# Side-chain preferences at a nanobody interface with a DUF86 domain-containing protein

The surface covered by the binder on this DUF86 domain-containing protein from Actinomycetota is mostly helical, with nonpolar side chains interspersed among acidic and hydroxyl-bearing ones. The binder is a nanobody of 125 residues.

Target sequence: MRADTQLLDDVLAASAAIESHLTRGTLADGLVFDAVRVRLSEIGEAVKDIDPTLLANEPDIPWIDVARMRDHLAHRYFDTDHAIVSATVEYDLPPLIAAVQRLKTSGQN

Starting nanobody: QVQLVESGGGLVQAGGSLRLSCAASGSISSIRVMGWYRQAPGKQRELVAAIFINDSTYYADSVKGRFTISRGNAKNTVYLQMNSLSVEDTAVYYCAAAPPSLFGIALLEEDFGYWGQGTQVTVSS

Modelled complex:
């Protein structure tokens, strides 16, 4: 099992990759869309392995829903994927990034 | 609390058009997505169209190209423009709204916490 610091870094790296993908194109481009979906799923998988007591320091983030991101994006909701991905990137990802950065800072002390 | 009030339903001939409106009031900053469900007699309620706060849209396959969901200038009103109506579109149409839910909205009926009373749309042949 990876150390929590590395898992938090994996979340930030996947988030930065999403931003990079979106500088190259938009979610209307199928390749960009698929790449962003993969990165969101990677965030969910990393969060699954982080110690829940650490995550409890940021209680406003629904960590259970984040951890289930792959299931939320893949399961029988294909017709809604673009709208959900777009809203998630625009509105959900920034608070998550900020929370992860705070968790890393408090862990360094 | 959020209150949703629908209007614009009625009787229309096949091939005709109708525009539904949904006005939200109350704690509207807590709404992440608004949409329209419909329920025909003897059928399960189905999501027809939805619009997210960033104006991304969803349409059921049965209405793509015929229905358009849009948001008014004040962002608290949502419209459903229904064109090329057929008898199969006859249903009670419900406006619905979902609260903010980070990473959790999959547009399932249970994700929608606020509902209007419904407005009848009847398409005659």

Numbering is sequential along each chain and follows no antibody scheme. Initially, the nanobody's CDR2 loop lies along the target from Asp79 to Tyr91, Arg32 of CDR1 pairs with target Asp92, and Phe103 of CDR3 rests among target residues including Val66, Met69 and Leu96. All structures and binding outcomes here are computational predictions, untested by experiment. Each mutant derives from, and is compared with, the best design so far.

## 1. p.Arg32Asp and p.Phe103Ile

Combining p.Arg32Asp in CDR1 with p.Phe103Ile in CDR3 reduces predicted binding. The mutant cannot be placed reliably, so only the old contacts offer clues. Aspartate may turn the salt bridge with target Asp92 into a repulsion, while isoleucine lacks the broad ring that covered target Val66, Met69 and Leu96.

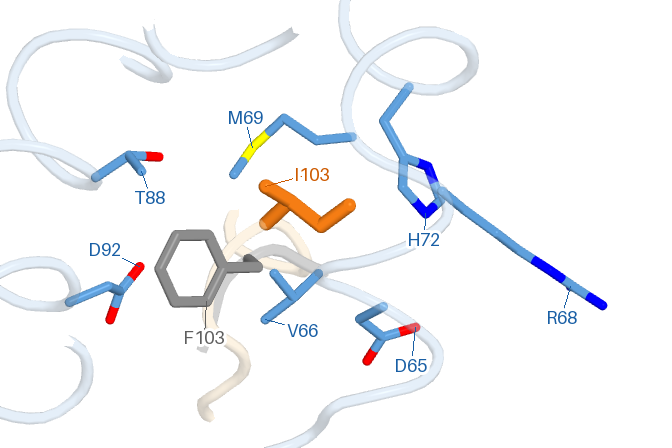
The p.Phe103Ile site, with the old side chain in gray, the new in orange, and target residues including Val66, Met69 and Asp92 in blue. The close-ups each come from a single predicted structure, whose polar contacts are dashed; some don't hold up in repeat predictions, and the text doesn't count them.

## 2. p.Phe103Tyr and p.Ile105Val

Predicted binding is essentially unchanged by p.Phe103Tyr and p.Ile105Val in CDR3. Tyrosine preserves the aromatic ring, and valine shortens a side chain that only grazed target Ile84. Such conservative chemistry may explain the result, although the mutant's pose is uncertain. The starting design is retained.

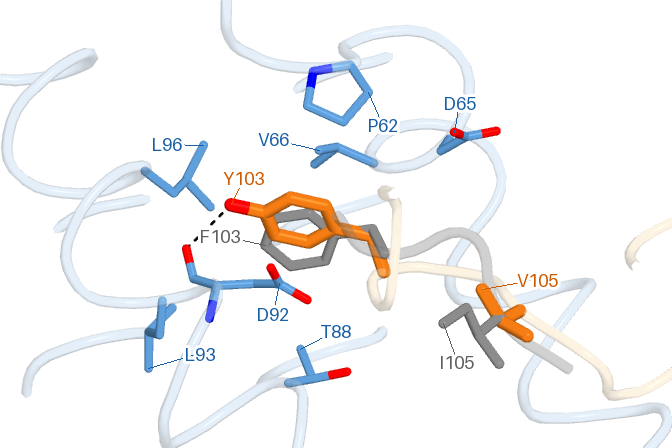
Substitutions p.Phe103Tyr and p.Ile105Val with target Val66, Thr88 and Leu96.

## 3. p.Phe52Leu, p.Asn54Tyr and p.Phe103Tyr

When p.Phe52Leu and p.Asn54Tyr in CDR2 accompany p.Phe103Tyr, the modelled interface deteriorates. Binder Phe52 had covered target Ala83, Ile84 and Ala87, and Asn54 had hydrogen-bonded to target Ser86 and Glu90. Disturbing these contacts is a plausible cost, but no dependable pose confirms it.

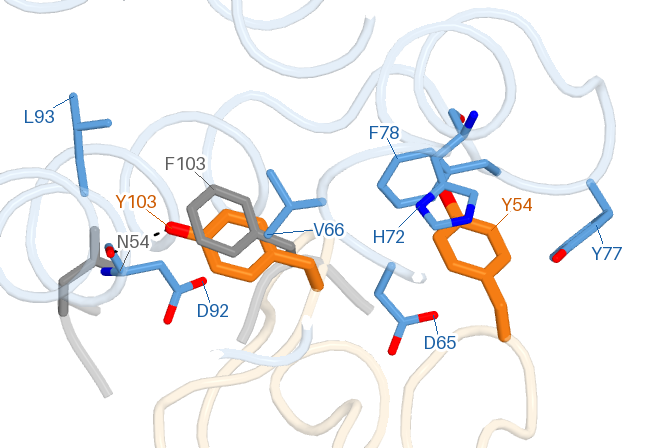
Substitutions p.Phe103Tyr and p.Asn54Tyr with target Asp65, His72 and Asp92.

## 4. p.Arg32Tyr and p.Leu102Gly

With p.Arg32Tyr in CDR1 and p.Leu102Gly in CDR3, predicted binding is improved. Tyr32 exchanges the salt bridge for a hydrogen bond to target Asp92 and lies against target Ala87 and Tyr91. Gly102 surrenders leucine's packing against target Pro62 and Asp92, but neighbouring Phe103 now reaches Pro62, perhaps because the loop has more room. Both substitutions are carried forward.

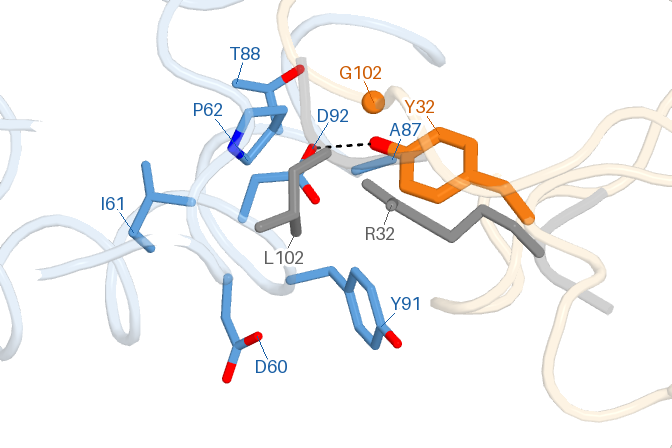
Substitutions p.Arg32Tyr and p.Leu102Gly with target Pro62, Ala87, Tyr91 and Asp92.

## 5. p.Ser56Tyr and p.Gly104Tyr

Introducing p.Ser56Tyr in CDR2 and p.Gly104Tyr in CDR3 reduces predicted binding. Ser56 had contacted target Ala83 and hydrogen-bonded to Ser86, while the backbone of binder Gly104 bonded to target Arg76. Bulky rings may not fit such close approaches, though the new contacts cannot be established.

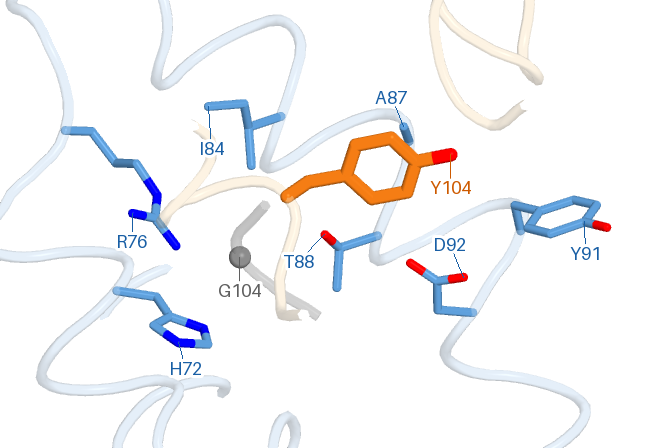
Substitution p.Gly104Tyr, laid onto the earlier design's pose, with target His72, Arg76 and Ile84.

## 6. p.Gly102His and p.Phe103Tyr

The CDR3 pair p.Gly102His and p.Phe103Tyr makes the modelled interface deteriorate. His102 merely skims target Asp65 and Asp92. Tyr103 keeps most of phenylalanine's contacts and gains hydrogen bonding to target Asp92, but loses the contact with Thr88 and a backbone bond to His72. The added polar interactions apparently do not compensate.

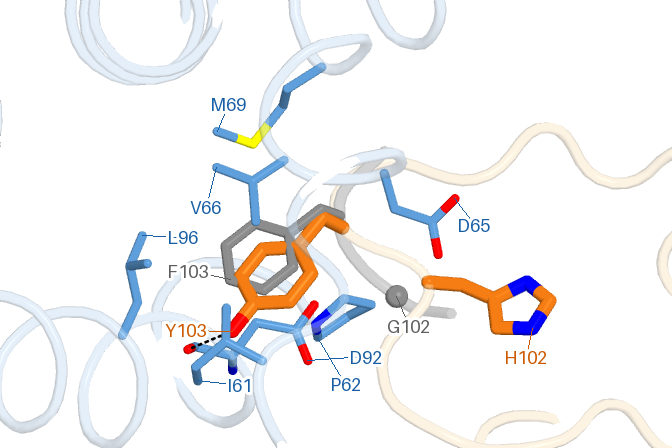
Substitutions p.Gly102His and p.Phe103Tyr with target Pro62, Asp65 and Asp92.

## 7. p.Ile105Leu and p.Ala106Ser

Together, p.Ile105Leu and p.Ala106Ser in CDR3 improve predicted binding. Whereas isoleucine only brushed target Arg76 and Ile84, leucine settles against Met69, His72, Leu73 and Thr88, suggesting that branching farther from the backbone suits this patch. Binder Ser106 makes marginal contact with target Ile84, and binder Tyr32 gains hydrogen bonds to the target backbone at Ala87 and Thr88. This mutant becomes the best design so far.

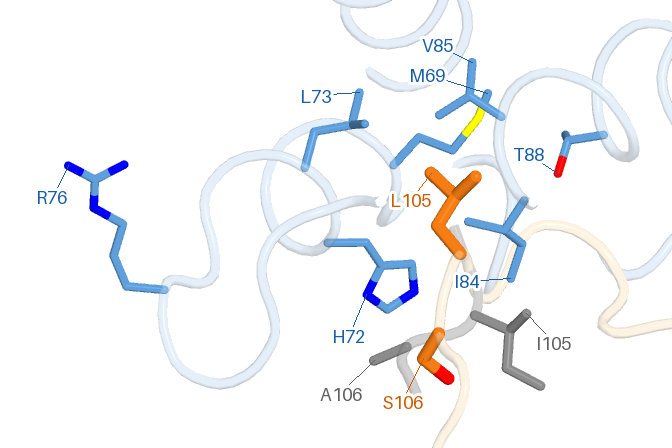
Substitutions p.Ile105Leu and p.Ala106Ser with target Met69, His72, Leu73 and Thr88.

## 8. p.Gly102Tyr and p.Phe103Leu

After p.Gly102Tyr and p.Phe103Leu in CDR3, predicted binding is greatly reduced. Tyr102 reaches target Pro62, but of the broad target surface beneath phenylalanine, Leu103 retains only Met69 and Thr88. A smaller, nonaromatic side chain probably underfills this site, although the loss of glycine may also contribute.

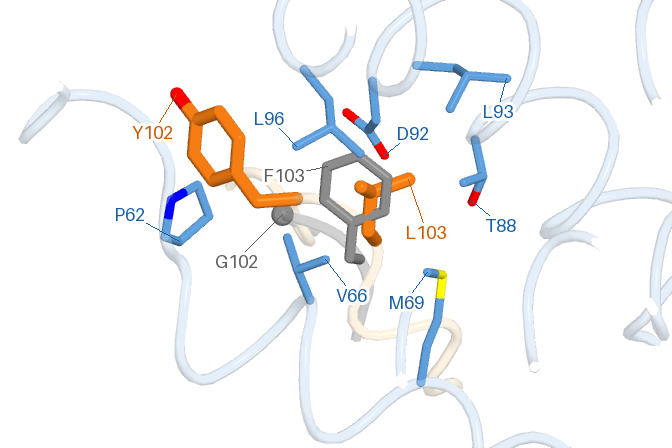
Substitutions p.Gly102Tyr and p.Phe103Leu with target Pro62, Met69 and Thr88.

## 9. p.Ile53Gly and p.Leu105Ile

With p.Ile53Gly in CDR2 and the CDR3 reversion p.Leu105Ile, the modelled interface deteriorates sharply. No reliable pose emerges. Glycine removes the side chain that met target Tyr91, and isoleucine previously made little contact at position 105, so both loops may lose nonpolar support.

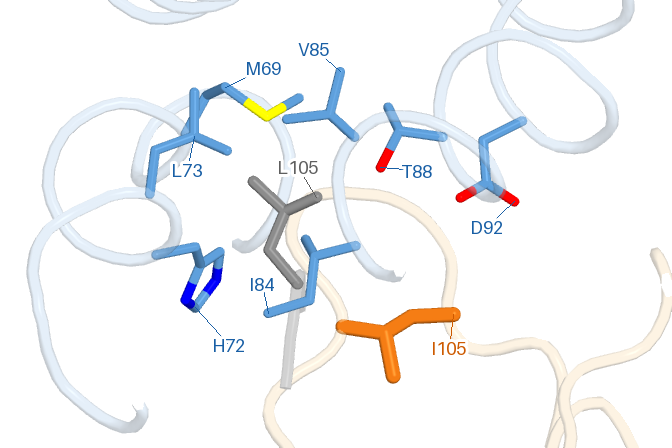
Substitution p.Leu105Ile with target Met69, His72 and Leu73.

## 10. p.Leu107Val and p.Leu108Trp

The CDR3 substitutions p.Leu107Val and p.Leu108Trp markedly reduce predicted binding. Position 107 loses its faint contact with target Ile84, while Trp108 lies against that residue where leucine had no persistent partner. These modest changes do not explain so large a decline.

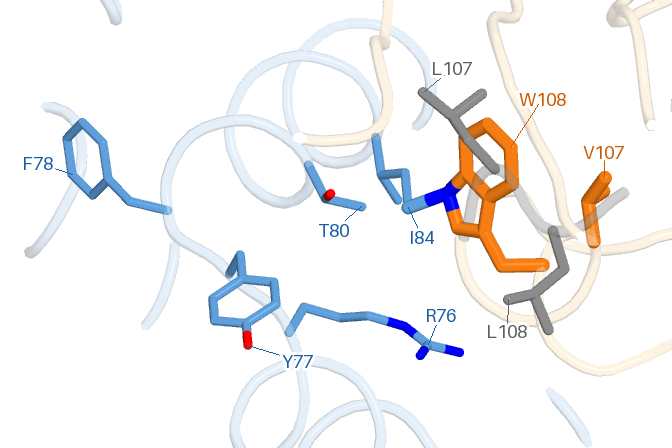
Substitutions p.Leu107Val and p.Leu108Trp with target Tyr77, Thr80 and Ile84.

## 11. p.Phe52Trp and p.Leu105Phe

Pairing p.Phe52Trp in CDR2 with p.Leu105Phe in CDR3 leaves predicted binding reduced. Trp52 covers the same target residues as before. Phe105, however, gives up leucine's contacts with target Met69, His72, Leu73 and Thr88 and only grazes Ile84, suggesting that a rigid ring fits poorly there.

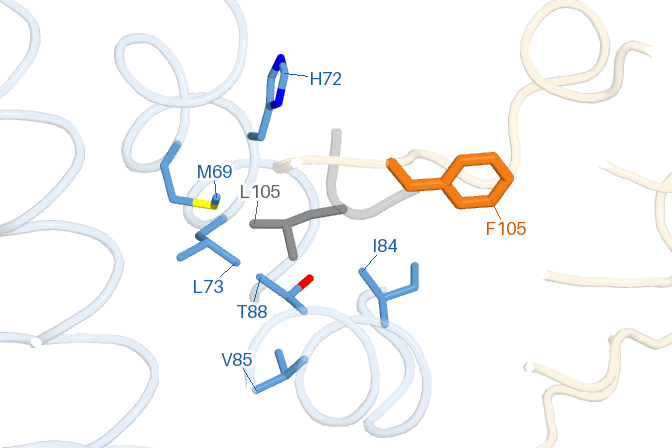
Substitution p.Leu105Phe with target Met69, His72, Ile84 and Thr88.

## 12. p.Pro99Val, p.Pro100Lys and p.Leu108Glu

When CDR3 receives p.Pro99Val, p.Pro100Lys and p.Leu108Glu, the modelled interface improves. None of these positions consistently contacts the target before or after, so the effect may be indirect, perhaps a relaxation of the loop without its prolines. Binder Tyr58 shifts from target Asp81 to Asp79 and Thr80, while binder Leu105 leaves target Met69. All three substitutions are kept.

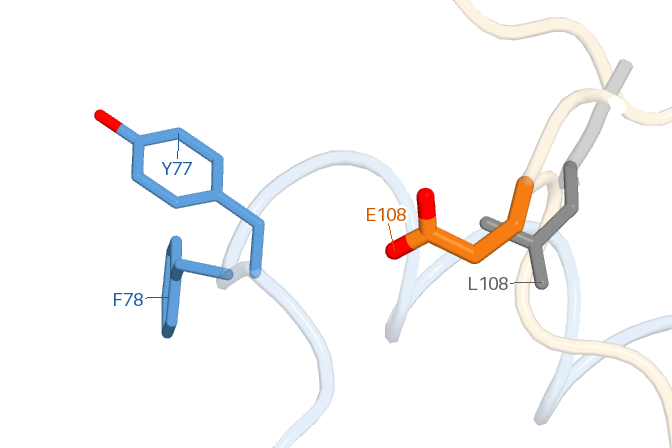
Substitution p.Leu108Glu with target Tyr77 and Phe78.

## 13. p.Asn54Asp, p.Ser56Gly and p.Gly104Tyr

The mutant carrying p.Asn54Asp and p.Ser56Gly in CDR2 and p.Gly104Tyr in CDR3 shows greatly reduced predicted binding. Its pose is unresolved. Aspartate would bring negative charge beside target Glu90, a hydrogen-bond partner of asparagine, and glycine removes the hydroxyl available to target Ser86. Bulk at position 104 could add to the cost.

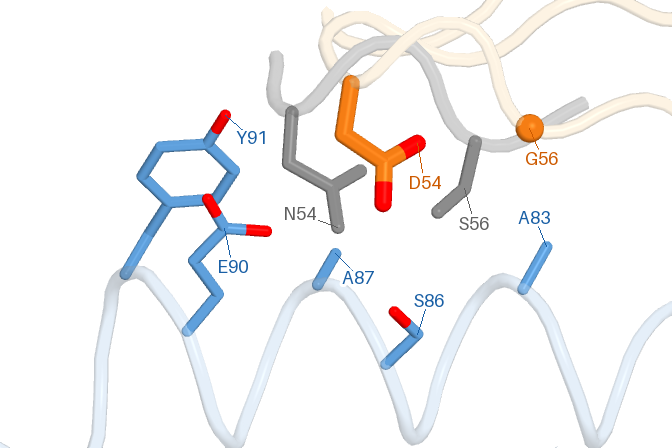
Substitutions p.Asn54Asp and p.Ser56Gly with target Ala83, Ser86 and Glu90.

## 14. p.Tyr32Trp and p.Ser101Gly

With p.Tyr32Trp in CDR1 and p.Ser101Gly in CDR3, the modelled interface deteriorates. Trp32 still hydrogen-bonds to target Asp92 but no longer to the backbone of Ala87 and Thr88, which suggests a role for tyrosine's hydroxyl. Binder position 101 makes only glancing contact in either form.

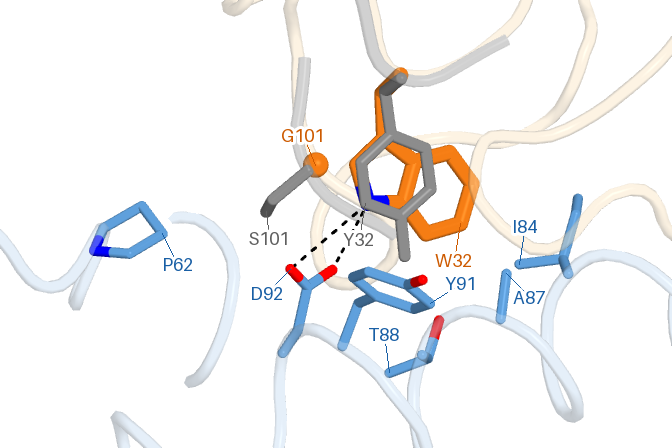
Substitutions p.Tyr32Trp and p.Ser101Gly with target Ala87, Thr88 and Asp92.

## 15. p.Thr57Val and p.Gly104Ile

Combining p.Thr57Val in CDR2 with p.Gly104Ile in CDR3 reduces predicted binding. Both positions remain in marginal contact with the target. Elsewhere, Leu105 regains target Met69, but Tyr32 loses its bond to the target backbone at Ala87 and Leu107 leaves target Thr80. Replacing glycine may therefore shift the surrounding residues.

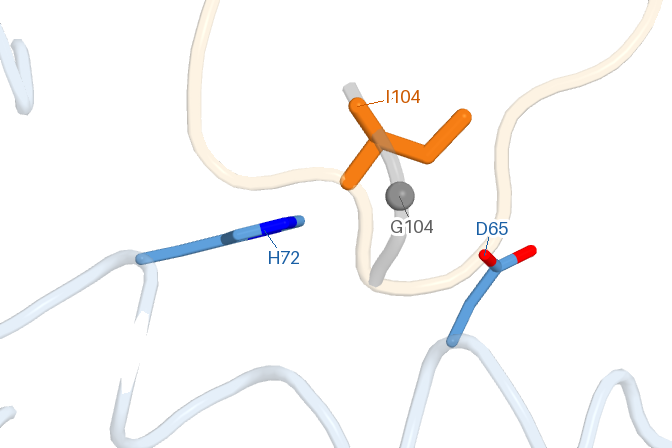
Substitution p.Gly104Ile with target Asp65 and His72.

## 16. p.Ser101Asn and p.Leu107Ser

Following p.Ser101Asn and p.Leu107Ser in CDR3, predicted binding is improved. The longer Asn101 rests against target Pro62, which serine only skimmed, and hydrogen-bonds to Asp65. Ser107 preserves leucine's contact with target Thr80 and adds a hydrogen bond, while the Gly102 backbone gains one to target Thr88. Neutral polar groups appear to suit these polar neighbours, and both substitutions are retained.

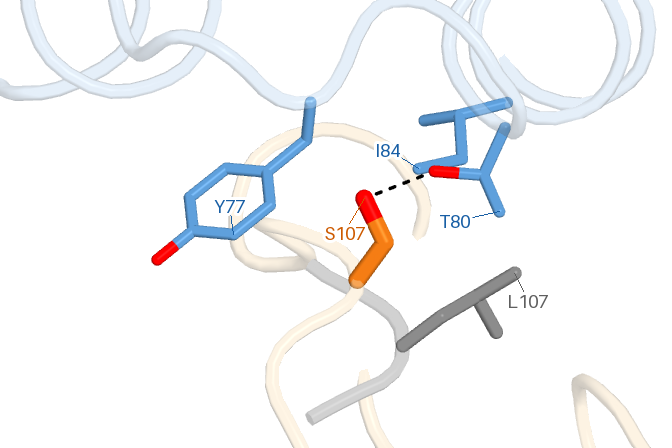
Substitution p.Leu107Ser with target Tyr77, Thr80 and Ile84.

## The resulting design and the target's preferences

Mutant 16 is the best design overall, with a confidently modelled interface and predicted binding greatly improved over the start. It accumulates the substitutions of mutants 4, 7, 12 and 16.

Final sequence: QVQLVESGGGLVQAGGSLRLSCAASGSISSIYVMGWYRQAPGKQRELVAAIFINDSTYYADSVKGRFTISRGNAKNTVYLQMNSLSVEDTAVYYCAAAVKNGFGLSSEEEDFGYWGQGTQVTVSS

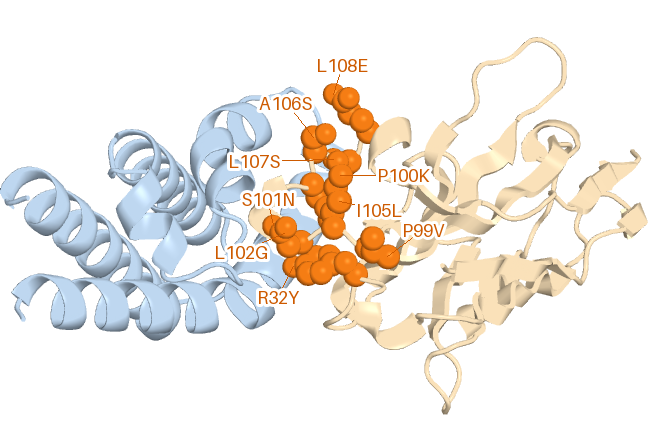
The whole final complex, with the target in pale blue, the binder in pale orange and side chains that differ from the start as orange spheres.

Because substitutions were always made in groups, preferences at single positions remain inferences. The predictions favor an interface carried by three aromatic binder residues: Phe103 on the target patch around Val66, Met69 and Leu96; Phe52 over target Ala83, Ile84 and Ala87; and Tyr32, hydrogen-bonded to target Asp92 and the nearby backbone. Binder Ile53 and Tyr58 extend the packing to target Tyr91 and Thr80, respectively.

Around these, the predictions favor neutral hydrogen-bonding side chains: Asn54 for target Ser86 and Glu90, Ser56 for target Ser86, Asn101 for target Asp65 and Ser107 for target Thr80. CDR3 fares best with glycine at 102 and 104 and leucine at 105, although that leucine ends up against target Ile84 rather than its earlier partners.

The predictions argue against aspartate at binder positions 32 and 54, which face acidic target residues, and against bulk in place of either glycine. Aliphatic replacements for Phe103, larger rings at 32 and 52, a ring at 105 and removal of the side chains at 53 and 56 likewise occur only in mutants with reduced predicted binding.